The starting design is an 83-residue helical minibinder that lays its first and third helices against a two-component system response regulator from Nitrospinota. All structures and binding effects described here are computed rather than measured.

Target sequence: MTIIDKVSGTRGKILVIDDEEDVREVLRLHLESAKYTVLEASDGQEALKMMESGSNLLQVGLIICDIRMPKVNGIEAIDFLKQHAPSIPIIVITGYPDSELAVSLLKKGVRDYMVKPVEKEKLLAKVKEILAAPQDFQYA

Starting design: NKSPNQILKDVQEKYNRKITKVADDVDDGLKSNKDAIKSLKKIKKELLKEMKSLYKAGIDTPLAKFVEKAKLKLIDAVIEYLQ

Predicted complex (target, then binder):
Amino acid sequence: MTIIDKVSGTRGKILVIDDEEDVREVLRLHLESAKYTVLEASDGQEALKMMESGSNLLQVGLIICDIRMPKVNGIEAIDFLKQHAPSIPIIVITGYPDSELAVSLLKKGVRDYMVKPVEKEKLLAKVKEILAAPQDFQYA
Amino acid sequence: NKSPNQILKDVQEKYNRKITKVADDVDDGLKSNKDAIKSLKKIKKELLKEMKSLYKAGIDTPLAKFVEKAKLKLIDAVIEYLQ
């Protein structure tokens, strides 16, 4: 294991943002079953503080943002994160499918958009795909 | 003409390569921890100077600030590991 591997680890940490703990718990359990480390935040500001703590900025490879009605909190979180951590991919999970929402999120640079209920295997396949892909902020 | 984002991607790749080379030289027994720390401190100064020039050129974006912060954290993490 190289020095870079030791200080960065794999990019296997996933940050989940939702203001309701029960929703985050379901996502966390699915992701942890595949051995990902899950960080949890209730909004974009808490998410950024979490990202800047310790080695998390080096080790978070994906942000999953669960959007609710009213949409303002989730949209505000995405805007905040794109301003402060713009190269970390974001996927959005929502129970409110809407073609206008999907277009808006993709224009903001969201990597993907998924509609609830999200099957465990579909979620894990998407996460694996994103974490394996080359990223603008890859270490080495 | 390169876009600001492409310029910043190039900067990220450049400093990833510089930092990784130093760390790999230690892993391969080609550089002592002390010499690696010295090299990393020099790379840190180079990064800060280059980012300052980009900010003056108007490339003062959330991505630019993130690139600087991420590379500084990587440099400091490697230095701490080697001490």
């Amino acid at each position: 294991m190289t020095i870079i591997d030791k200080v960065s680890g794999t990019r296997g940490k996933i940050l989940v943002i939702d203001d309701e703990e029960d929703v985050r718990e379901v996502l966390r359990l699915h992701l942890e079953s595949a051995k990902y480390t899950v960080l949890e935040a209730s909004d974009g500001q808490e998410a950024l503080k979490m990202m800047e703590s310790g080695s998390n900025l080096l080790q978070v490879g994906l942000i999953i943002c669960d959007i609710r009605m009213p949409k303002v909190n989730g949209i505000e979180a995405i805007d905040f994160l794109k301003q402060h951590a713009p190269s970390i991919p974001i996927i959005v999970i929502t129970g409110y499918p809407d073609s206008e929402l999907a277009v808006s999120l993709l224009k903001k640079g969201v990597r993907d958009y998924m509609v609830k209920p999200v099957e465990k295997e579909k979620l894990l396949a998407k996460v694996k795909e994103i974490l394996a892909a080359p990223q603008d902020f890859q270490y080495a | 003409n390169k876009s600001p984002n492409q310029i910043l991607k190039d900067v990220q790749e450049k400093y990833n390569r510089k930092i990784t080379k130093v760390a790999d030289d230690v892993d391969d027994g080609l550089k002592s921890n002390k010499d690696a720390i010295k090299s990393l401190k020099k790379i840190k100064k180079e990064l800060l100077k280059e980012m300052k020039s980009l900010y003056k050129a108007g490339i003062d974006t959330p991505l630019a600030k993130f690139v600087e912060k991420a590379k500084l954290k990587l440099i400091d993490a490697v230095i701490e590991y080697l001490q």

On the binder's first helix, Ala23, Val26 and Asp27 gather around target Ile3, with Asp27 hydrogen bonding to its backbone. Nearer the start of that helix, Gln12 bonds to the backbone of target Asp136, in a loop near the end of the target chain.

On the binder's third helix, Pro62, Leu63 and Phe66 cover the target around Gln83 and Pro86. Binder Lys69 and Lys73 engage target Glu52 and Leu57, while Leu74 rests on target Leu58. Binder Ala77 and Tyr81 finish the row at target Val7, the tyrosine also reaching target Ile3 and Lys6. Each step mutates the binder and is compared with the best design so far.

Introduced into the starting design, Gln12 to Val and Ala70 to Leu produce a predicted gain in binding. Val12 gives up the backbone hydrogen bond and lies against target Phe137. On the third helix, Leu70 reaches target Leu57, which alanine only grazed. Binder Leu8 and Asn16 also pick up target Phe137 and Tyr139, respectively. Both mutations put nonpolar side chains against nonpolar ones, a plausible source of the gain, and both are carried forward.

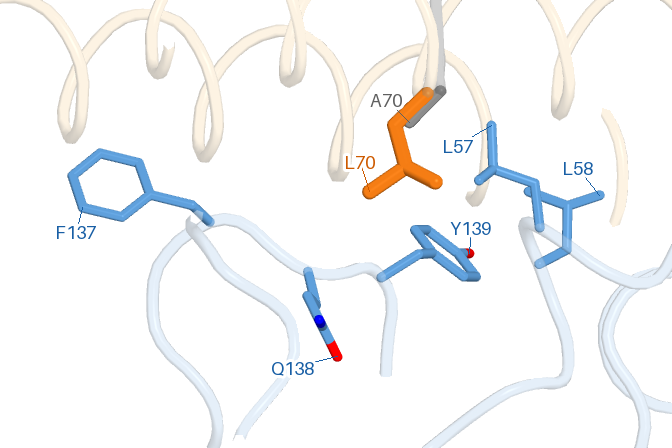
Ala70 to Leu near target Leu57, Leu58 and Phe137, with the old side chain gray, the new one orange and target residues blue. The close-ups each come from a single predicted structure, whose polar contacts are dashed; the discussion ignores those that don't recur across predictions.

Leu63 to Ala with Leu70 to Phe is a probable wash in the predictions. Ala63 keeps target Pro86 but no longer reaches target Phe137, whereas the larger Phe70 spans target Leu57 and Leu58. Packing lost in one place may be repaid in the other. Neither mutation is kept.

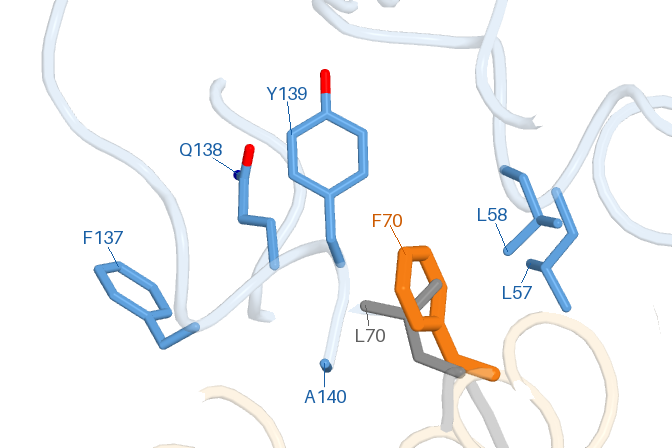
Leu70 to Phe, with target Leu57, Leu58 and Phe137 through Ala140.

With Leu8 to Tyr and Leu70 to Ala, predicted binding weakens sharply. Tyr8 loses leucine's contact with target Phe137, and Ala70 again falls almost short of target Leu57 and Leu58. Binder Leu63 also parts from target Phe137. Thinner packing at two hydrophobic patches probably explains the drop, and both leucines stay.

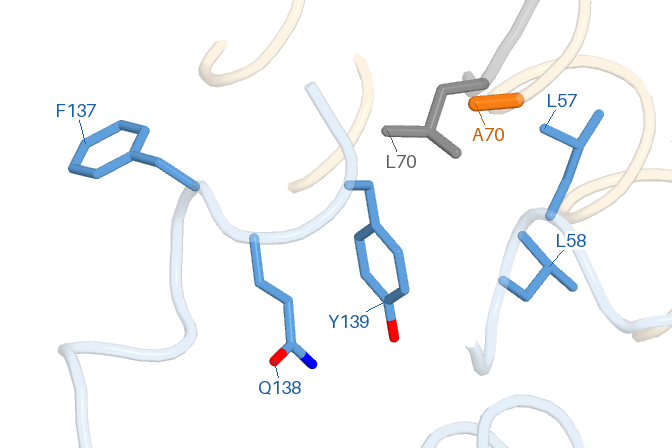
Leu70 to Ala, with target Leu57, Leu58 and Phe137 through Tyr139.

With Val12 to Trp, Glu13 to Arg and Leu70 to Tyr, the binder's modelled hold on the target tightens. The broad ring of Trp12 covers target Ser87 as well as Phe137. Glu13 had no steady partner, but the positively charged Arg13 forms a salt bridge with target Asp136. Tyr70 lies across target Leu57 and Leu58 and hydrogen bonds to target Gln135, something a phenylalanine side chain cannot do. Any of the three could contribute, and together they give the new best design so far.

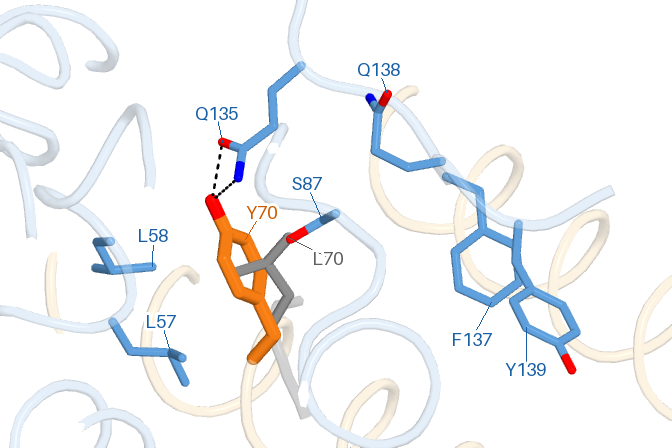
Leu70 to Tyr among target Leu57, Leu58, Ser87 and Gln135.

If Arg13 to Lys, Lys73 to Phe and Leu74 to Ile are introduced, the computed verdict is a large impairment. Lys13 keeps the positive charge yet loses the salt bridge, perhaps for want of arginine's reach. Phe73 cannot make the hydrogen bond that lysine now donates to the backbone of target Gly54, and it leaves target Leu58, which Ile74 still touches. The bridge from binder Lys69 to target Glu52 goes too. The loss of these polar links is the likely cost, and the variant is dropped.

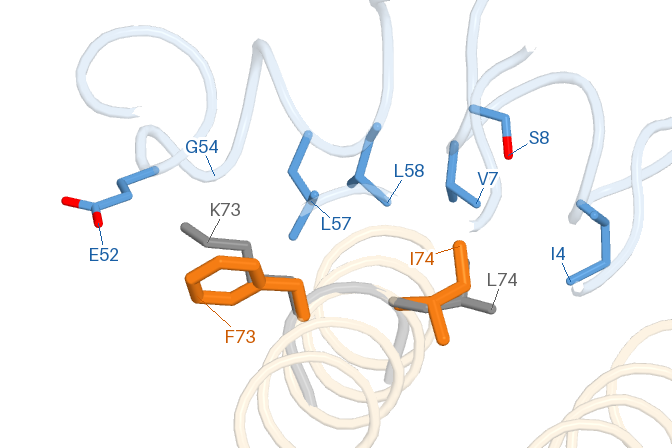
Lys73 to Phe and Leu74 to Ile, with target Glu52, Gly54, Leu57 and Leu58.

For the variant with Phe66 to Ala and Leu74 to Phe, the predicted verdict is a severely impaired binder. Phe66 had covered target Leu57 and His84 through Ser87, and Leu74 had rested on target Leu58. The variant cannot be placed reliably on the target, so there are no new contacts to read. One mutation removes bulk and the other adds it, and this step alone cannot separate their effects.

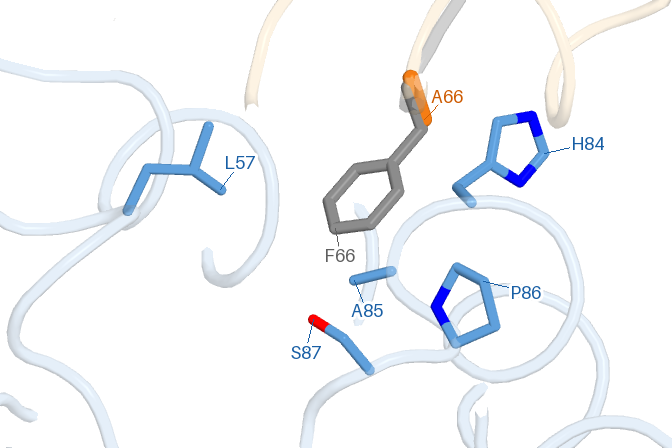
Phe66 to Ala, laid onto the earlier design's pose, with target Leu57 and His84 through Ser87.

Made in the best design so far, Arg13 to Gln and Leu74 to Val produce a loss in predicted binding. Neutral Gln13 cannot form the salt bridge to target Asp136 and finds no other steady partner. Val74 still meets target Leu58, though with a shorter side chain. The missing charge pair is the more visible explanation, but the valine may share the blame.

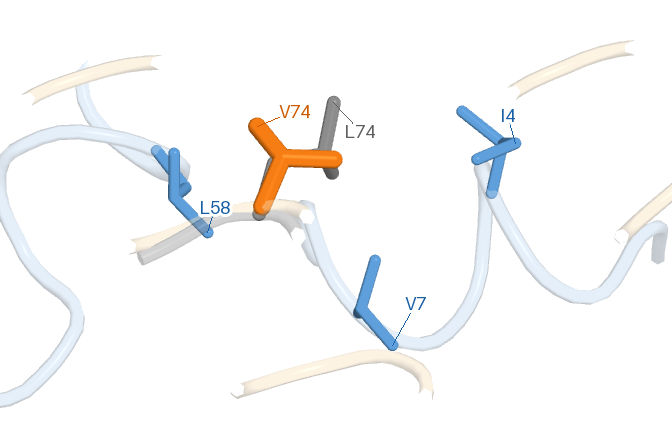
Leu74 to Val, with target Ile4, Val7 and Leu58.

Lys9 to Leu with Tyr81 to Asp is computed as a probable impairment, and a large one. Lys9 had leaned on target Phe137, while Tyr81 had covered target Ile3, Lys6 and Val7 and hydrogen bonded to that lysine. No dependable arrangement emerges for the variant. A short, charged aspartate seems a poor substitute for a ring on this largely nonpolar surface, although the change at position 9 may also matter.

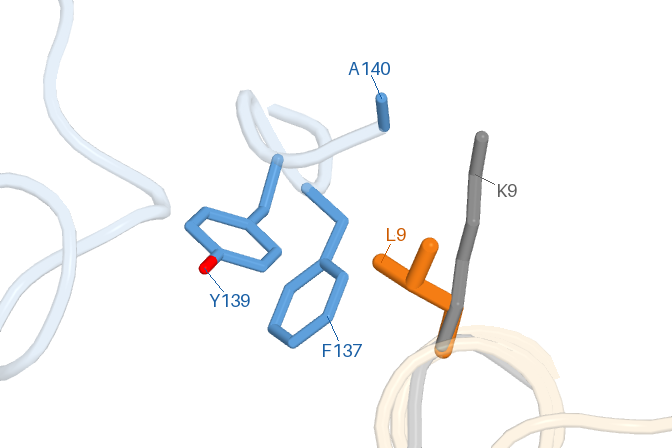
Lys9 to Leu, overlaid on the earlier pose, with target Phe137, Tyr139 and Ala140.

With Leu63 to Tyr and Tyr70 to Arg, binding is expected to weaken. Tyr63 touches target Pro86 and Phe137, just as leucine did. Arg70 stays on target Leu57 and Leu58, but trades the hydrogen bond to target Gln135 for one to the backbone of Leu57. Binder Val78 slips off target Val7. So much is preserved that the contacts explain little, though holding a charge against two leucines may be costly.

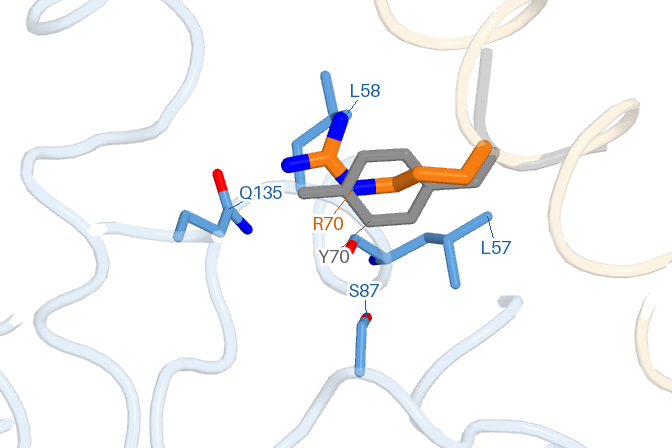
Tyr70 to Arg, with target Leu57, Leu58, Ser87 and Gln135.

With Arg13 to Tyr and Val78 to Pro, the predicted hold loosens greatly, and the binder has no trustworthy position on the target. Tyrosine lacks the charge that paired with target Asp136. Proline replaces a valine that touched target Ile3 and Val7, and because it has no backbone amide hydrogen to donate, it may also distort the third helix.

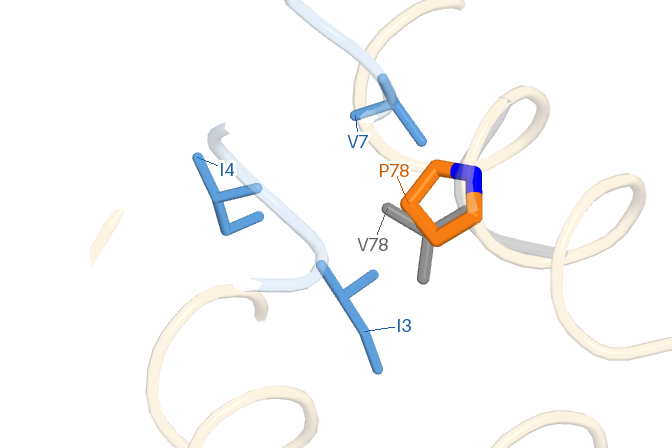
Val78 to Pro, overlaid on the earlier pose, with target Ile3, Ile4 and Val7.

If Asp27 to Arg and Val78 to Leu are introduced, the forecast for binding is a severe impairment. Arg27 keeps target Thr2 but loses both the packing against target Ile3 and the hydrogen bond to its backbone. Aspartate can accept a bond from a backbone amide, whereas arginine's side chain is a donor. Leu78 retains target Ile3 but not Val7. Farther off, binder Phe66 leaves target Leu57 and binder Lys73 leaves target Leu58, suggesting that the disturbance spreads along the interface.

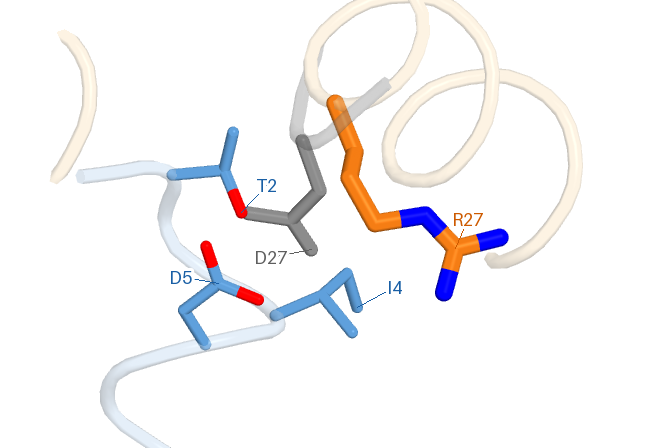
Asp27 to Arg, with the old binder laid onto the new pose, beside target Thr2, Ile4 and Asp5.

The variant with Lys9 to Val and Ala23 to Lys is predicted to be a much poorer binder. Ala23 had nestled against target Ile3 and Ile4, where a long, charged lysine would probably be hard to fit. Valine removes the side chain that reached target Phe137 and is also less comfortable in a helix. Both explanations are tentative, since the variant's placement is uncertain.

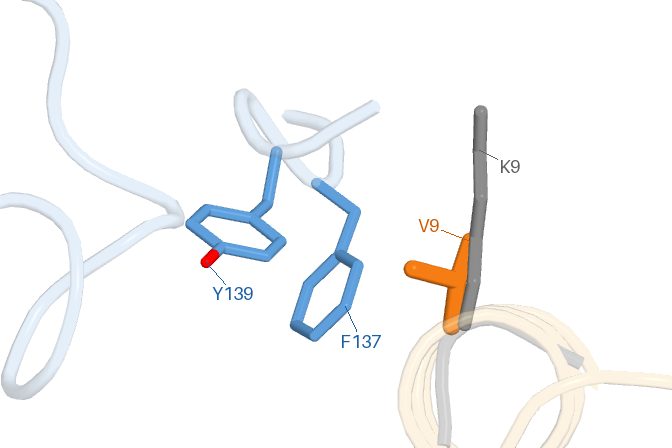
Lys9 to Val, overlaid on the earlier pose, with target Phe137 and Tyr139.

Introduced into the best design so far, Phe66 to Ala and Lys71 to Gln produce a computed gain in binding. Ala66 keeps only target His84 and Pro86 from the ring's wider footprint, and position 71 has no steady target contact before or after. However, binder Leu63 now reaches target Gln83 and Tyr139, and Trp12 adds target Asp136, although Val78 loses target Val7. Removing the ring may let its neighbours settle closer, or Gln71 may help indirectly. Both mutations are carried forward. Since Ala66 is tolerated here, suspicion for the loss in its earlier pairing shifts toward Leu74 to Phe.

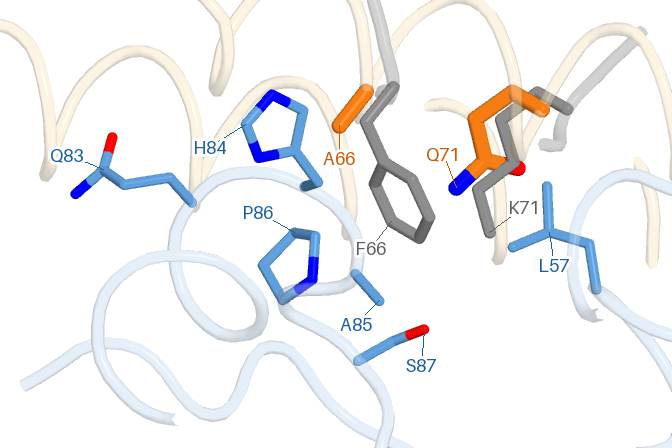
Phe66 to Ala and Lys71 to Gln, with target Leu57 and Gln83 through Ser87.

Lys9 to Gly with Leu82 to Ser is, by prediction, a probable impairment of large size. Lys9 had lain against target Phe137, while Leu82 only brushed target Ile3, and the variant yields no reliable complex. Glycine removes a side chain and tends to loosen helices, and serine is a weaker helix former than leucine, so the damage may involve the binder's own fold.

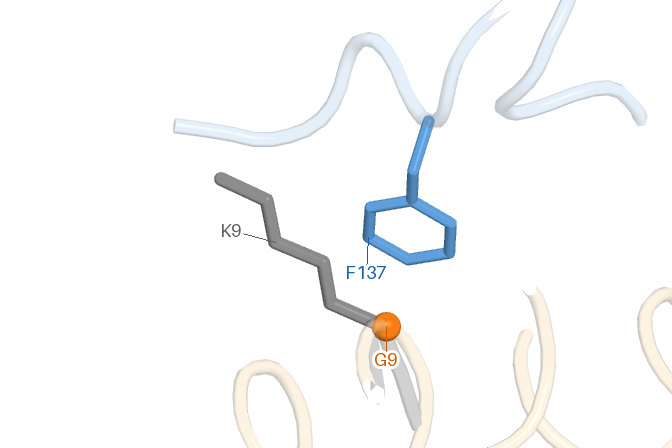
Lys9 to Gly, overlaid on the earlier pose, with target Phe137.

With Thr20 to Ile and Tyr70 to His, modelled binding holds about steady. Ile20 makes a nonpolar contact with target Ile4, which threonine scarcely reached. The smaller His70 only skims target Leu57 and Leu58 and loses the hydrogen bond to target Gln135. A gain may be cancelling a loss, or the tyrosine's contacts may matter less than they appear to. The best design so far is unchanged.

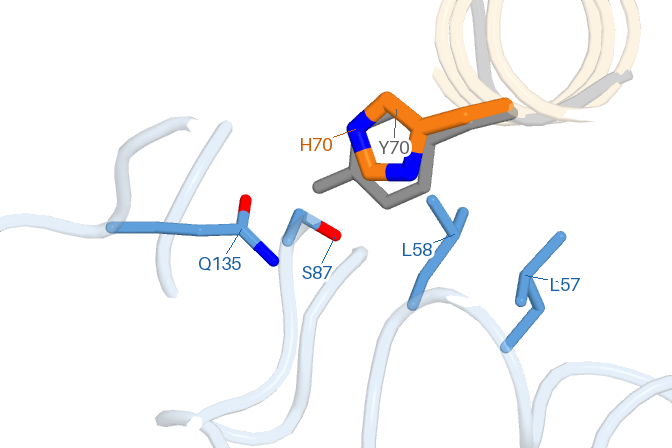
Tyr70 to His, with target Leu57, Leu58, Ser87 and Gln135.

With Asn5 to Gln and Trp12 to Asp, the binder's hold is predicted to loosen. Gln5 all but loses asparagine's contact with target Tyr139. Where Trp12 spread over target Ser87, Gln135, Asp136 and Phe137, Asp12 meets only the phenylalanine. Besides covering less surface, it brings a negative charge toward target Asp136, which could add repulsion.

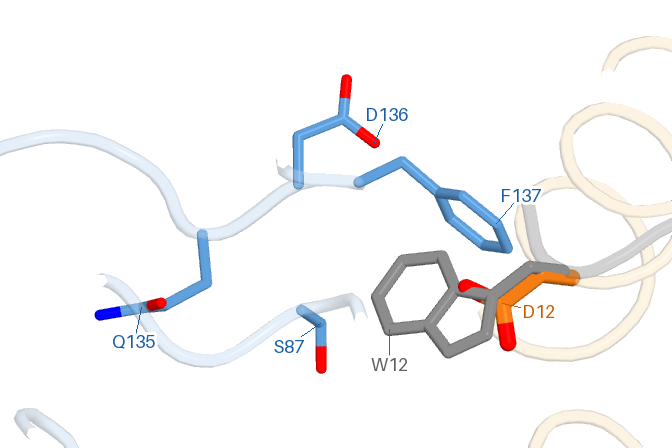
Trp12 to Asp, with target Ser87, Gln135, Asp136 and Phe137.

If Asp27 to Glu, Tyr70 to Ala and Val78 to Tyr are introduced, the computed verdict is a heavy impairment, with no credible docked position. Glutamate keeps the charge but may be too long for the bond to the backbone of target Ile3. Alanine takes the ring away from target Leu57, Leu58 and Gln135, and Tyr78 may crowd target Ile3. Their shares of the loss cannot be told apart.

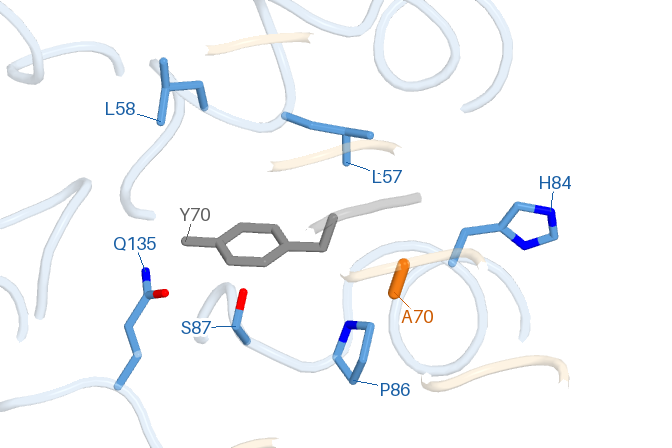
Tyr70 to Ala, with target Leu57, Leu58, His84, Pro86, Ser87 and Gln135.

For the variant with Trp12 to Asp and Val78 to Ile, the predicted verdict is an impaired binder. Asp12 again touches only target Phe137. Ile78 reaches target Val7 as well as Ile3, but binder Tyr81 loses its hydrogen bond to target Lys6. Asp12 has now fared worse with two different companions, which points to the tryptophan's value without isolating it.

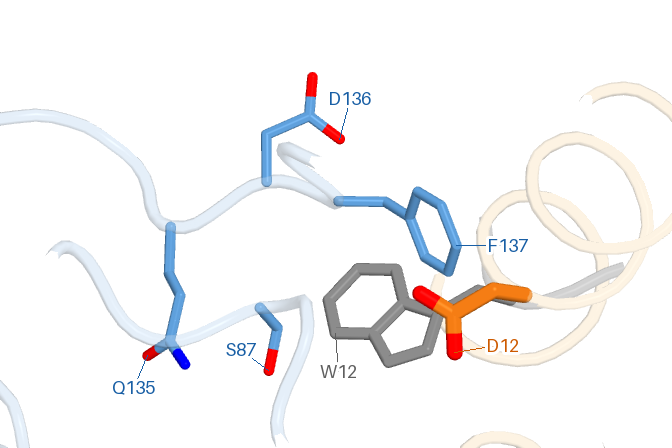
Trp12 to Asp beside target Ser87 and Gln135 through Phe137.

Made in the best design so far, Ala77 to Arg and Val78 to Arg produce a steep loss in predicted binding. The two small nonpolar residues had sat against target Val7 and Ile3, respectively. The variant cannot be positioned with any assurance, plausibly because adjacent long, charged side chains do not fit a close hydrophobic contact.

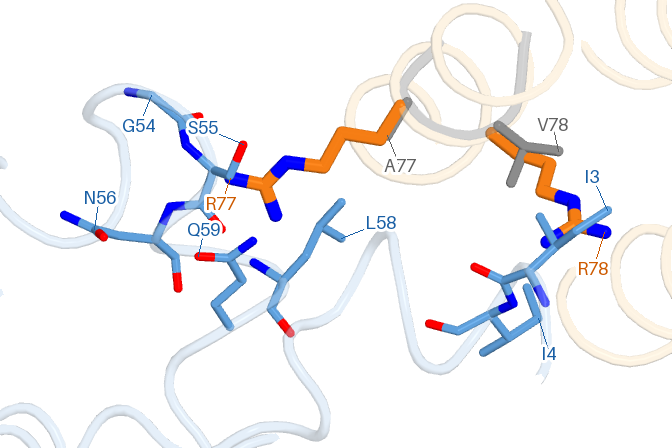
Ala77 to Arg and Val78 to Arg, overlaid on the earlier pose, with target residues including Ile3, Ile4, Gly54 and Leu58.

The best design overall is the one reached with Phe66 to Ala and Lys71 to Gln. Relative to the start it also carries Gln12 to Trp, Glu13 to Arg and Ala70 to Tyr. It is predicted to bind far better than the starting design, and its interface is modelled with confidence.

Final design: NKSPNQILKDVWRKYNRKITKVADDVDDGLKSNKDAIKSLKKIKKELLKEMKSLYKAGIDTPLAKAVEKYQLKLIDAVIEYLQ

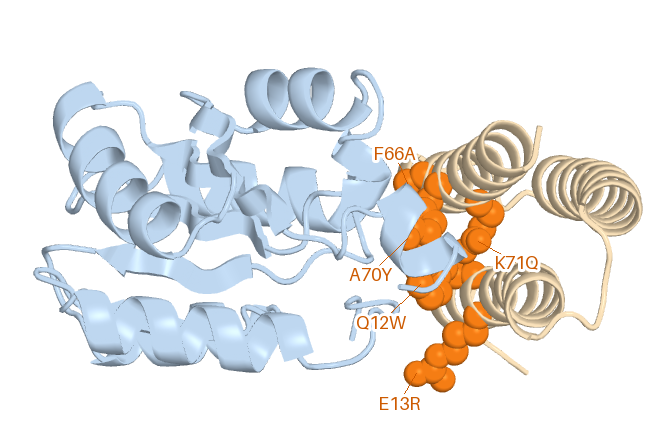
The whole final complex, with the target pale blue, the binder pale orange and the side chains that differ from the start as orange spheres.

The predictions favor a binder that covers the target's nonpolar patches and adds polar links beside them, though the mutations came in groups and each position's role is an inference. Around target Ile3, Ile4 and Val7, they favor compact nonpolar side chains at binder positions 23, 26, 77 and 78, flanked by Asp27 bonding to the backbone and by the ring of Tyr81. At target Leu57 and Leu58, they favor leucine at binder position 74 and a large uncharged residue at 70, with tyrosine in the best design. Alongside, binder Lys69 and Lys73 link to target Glu52 and the backbone of Gly54.

At the target loop from Gln135 to Tyr139, the favored binder residues are a broad aromatic at 12, arginine at 13 and lysine at 9. Binder Leu63 joins this loop to the patch at target Pro86, where alanine suffices at binder position 66. The predictions argue against charged or much bulkier side chains at binder positions 23, 77 and 78, aspartate in place of the rings at 12 and 81, giving up the polar links at 13, 27 and 73, and proline or glycine within the contacting helices.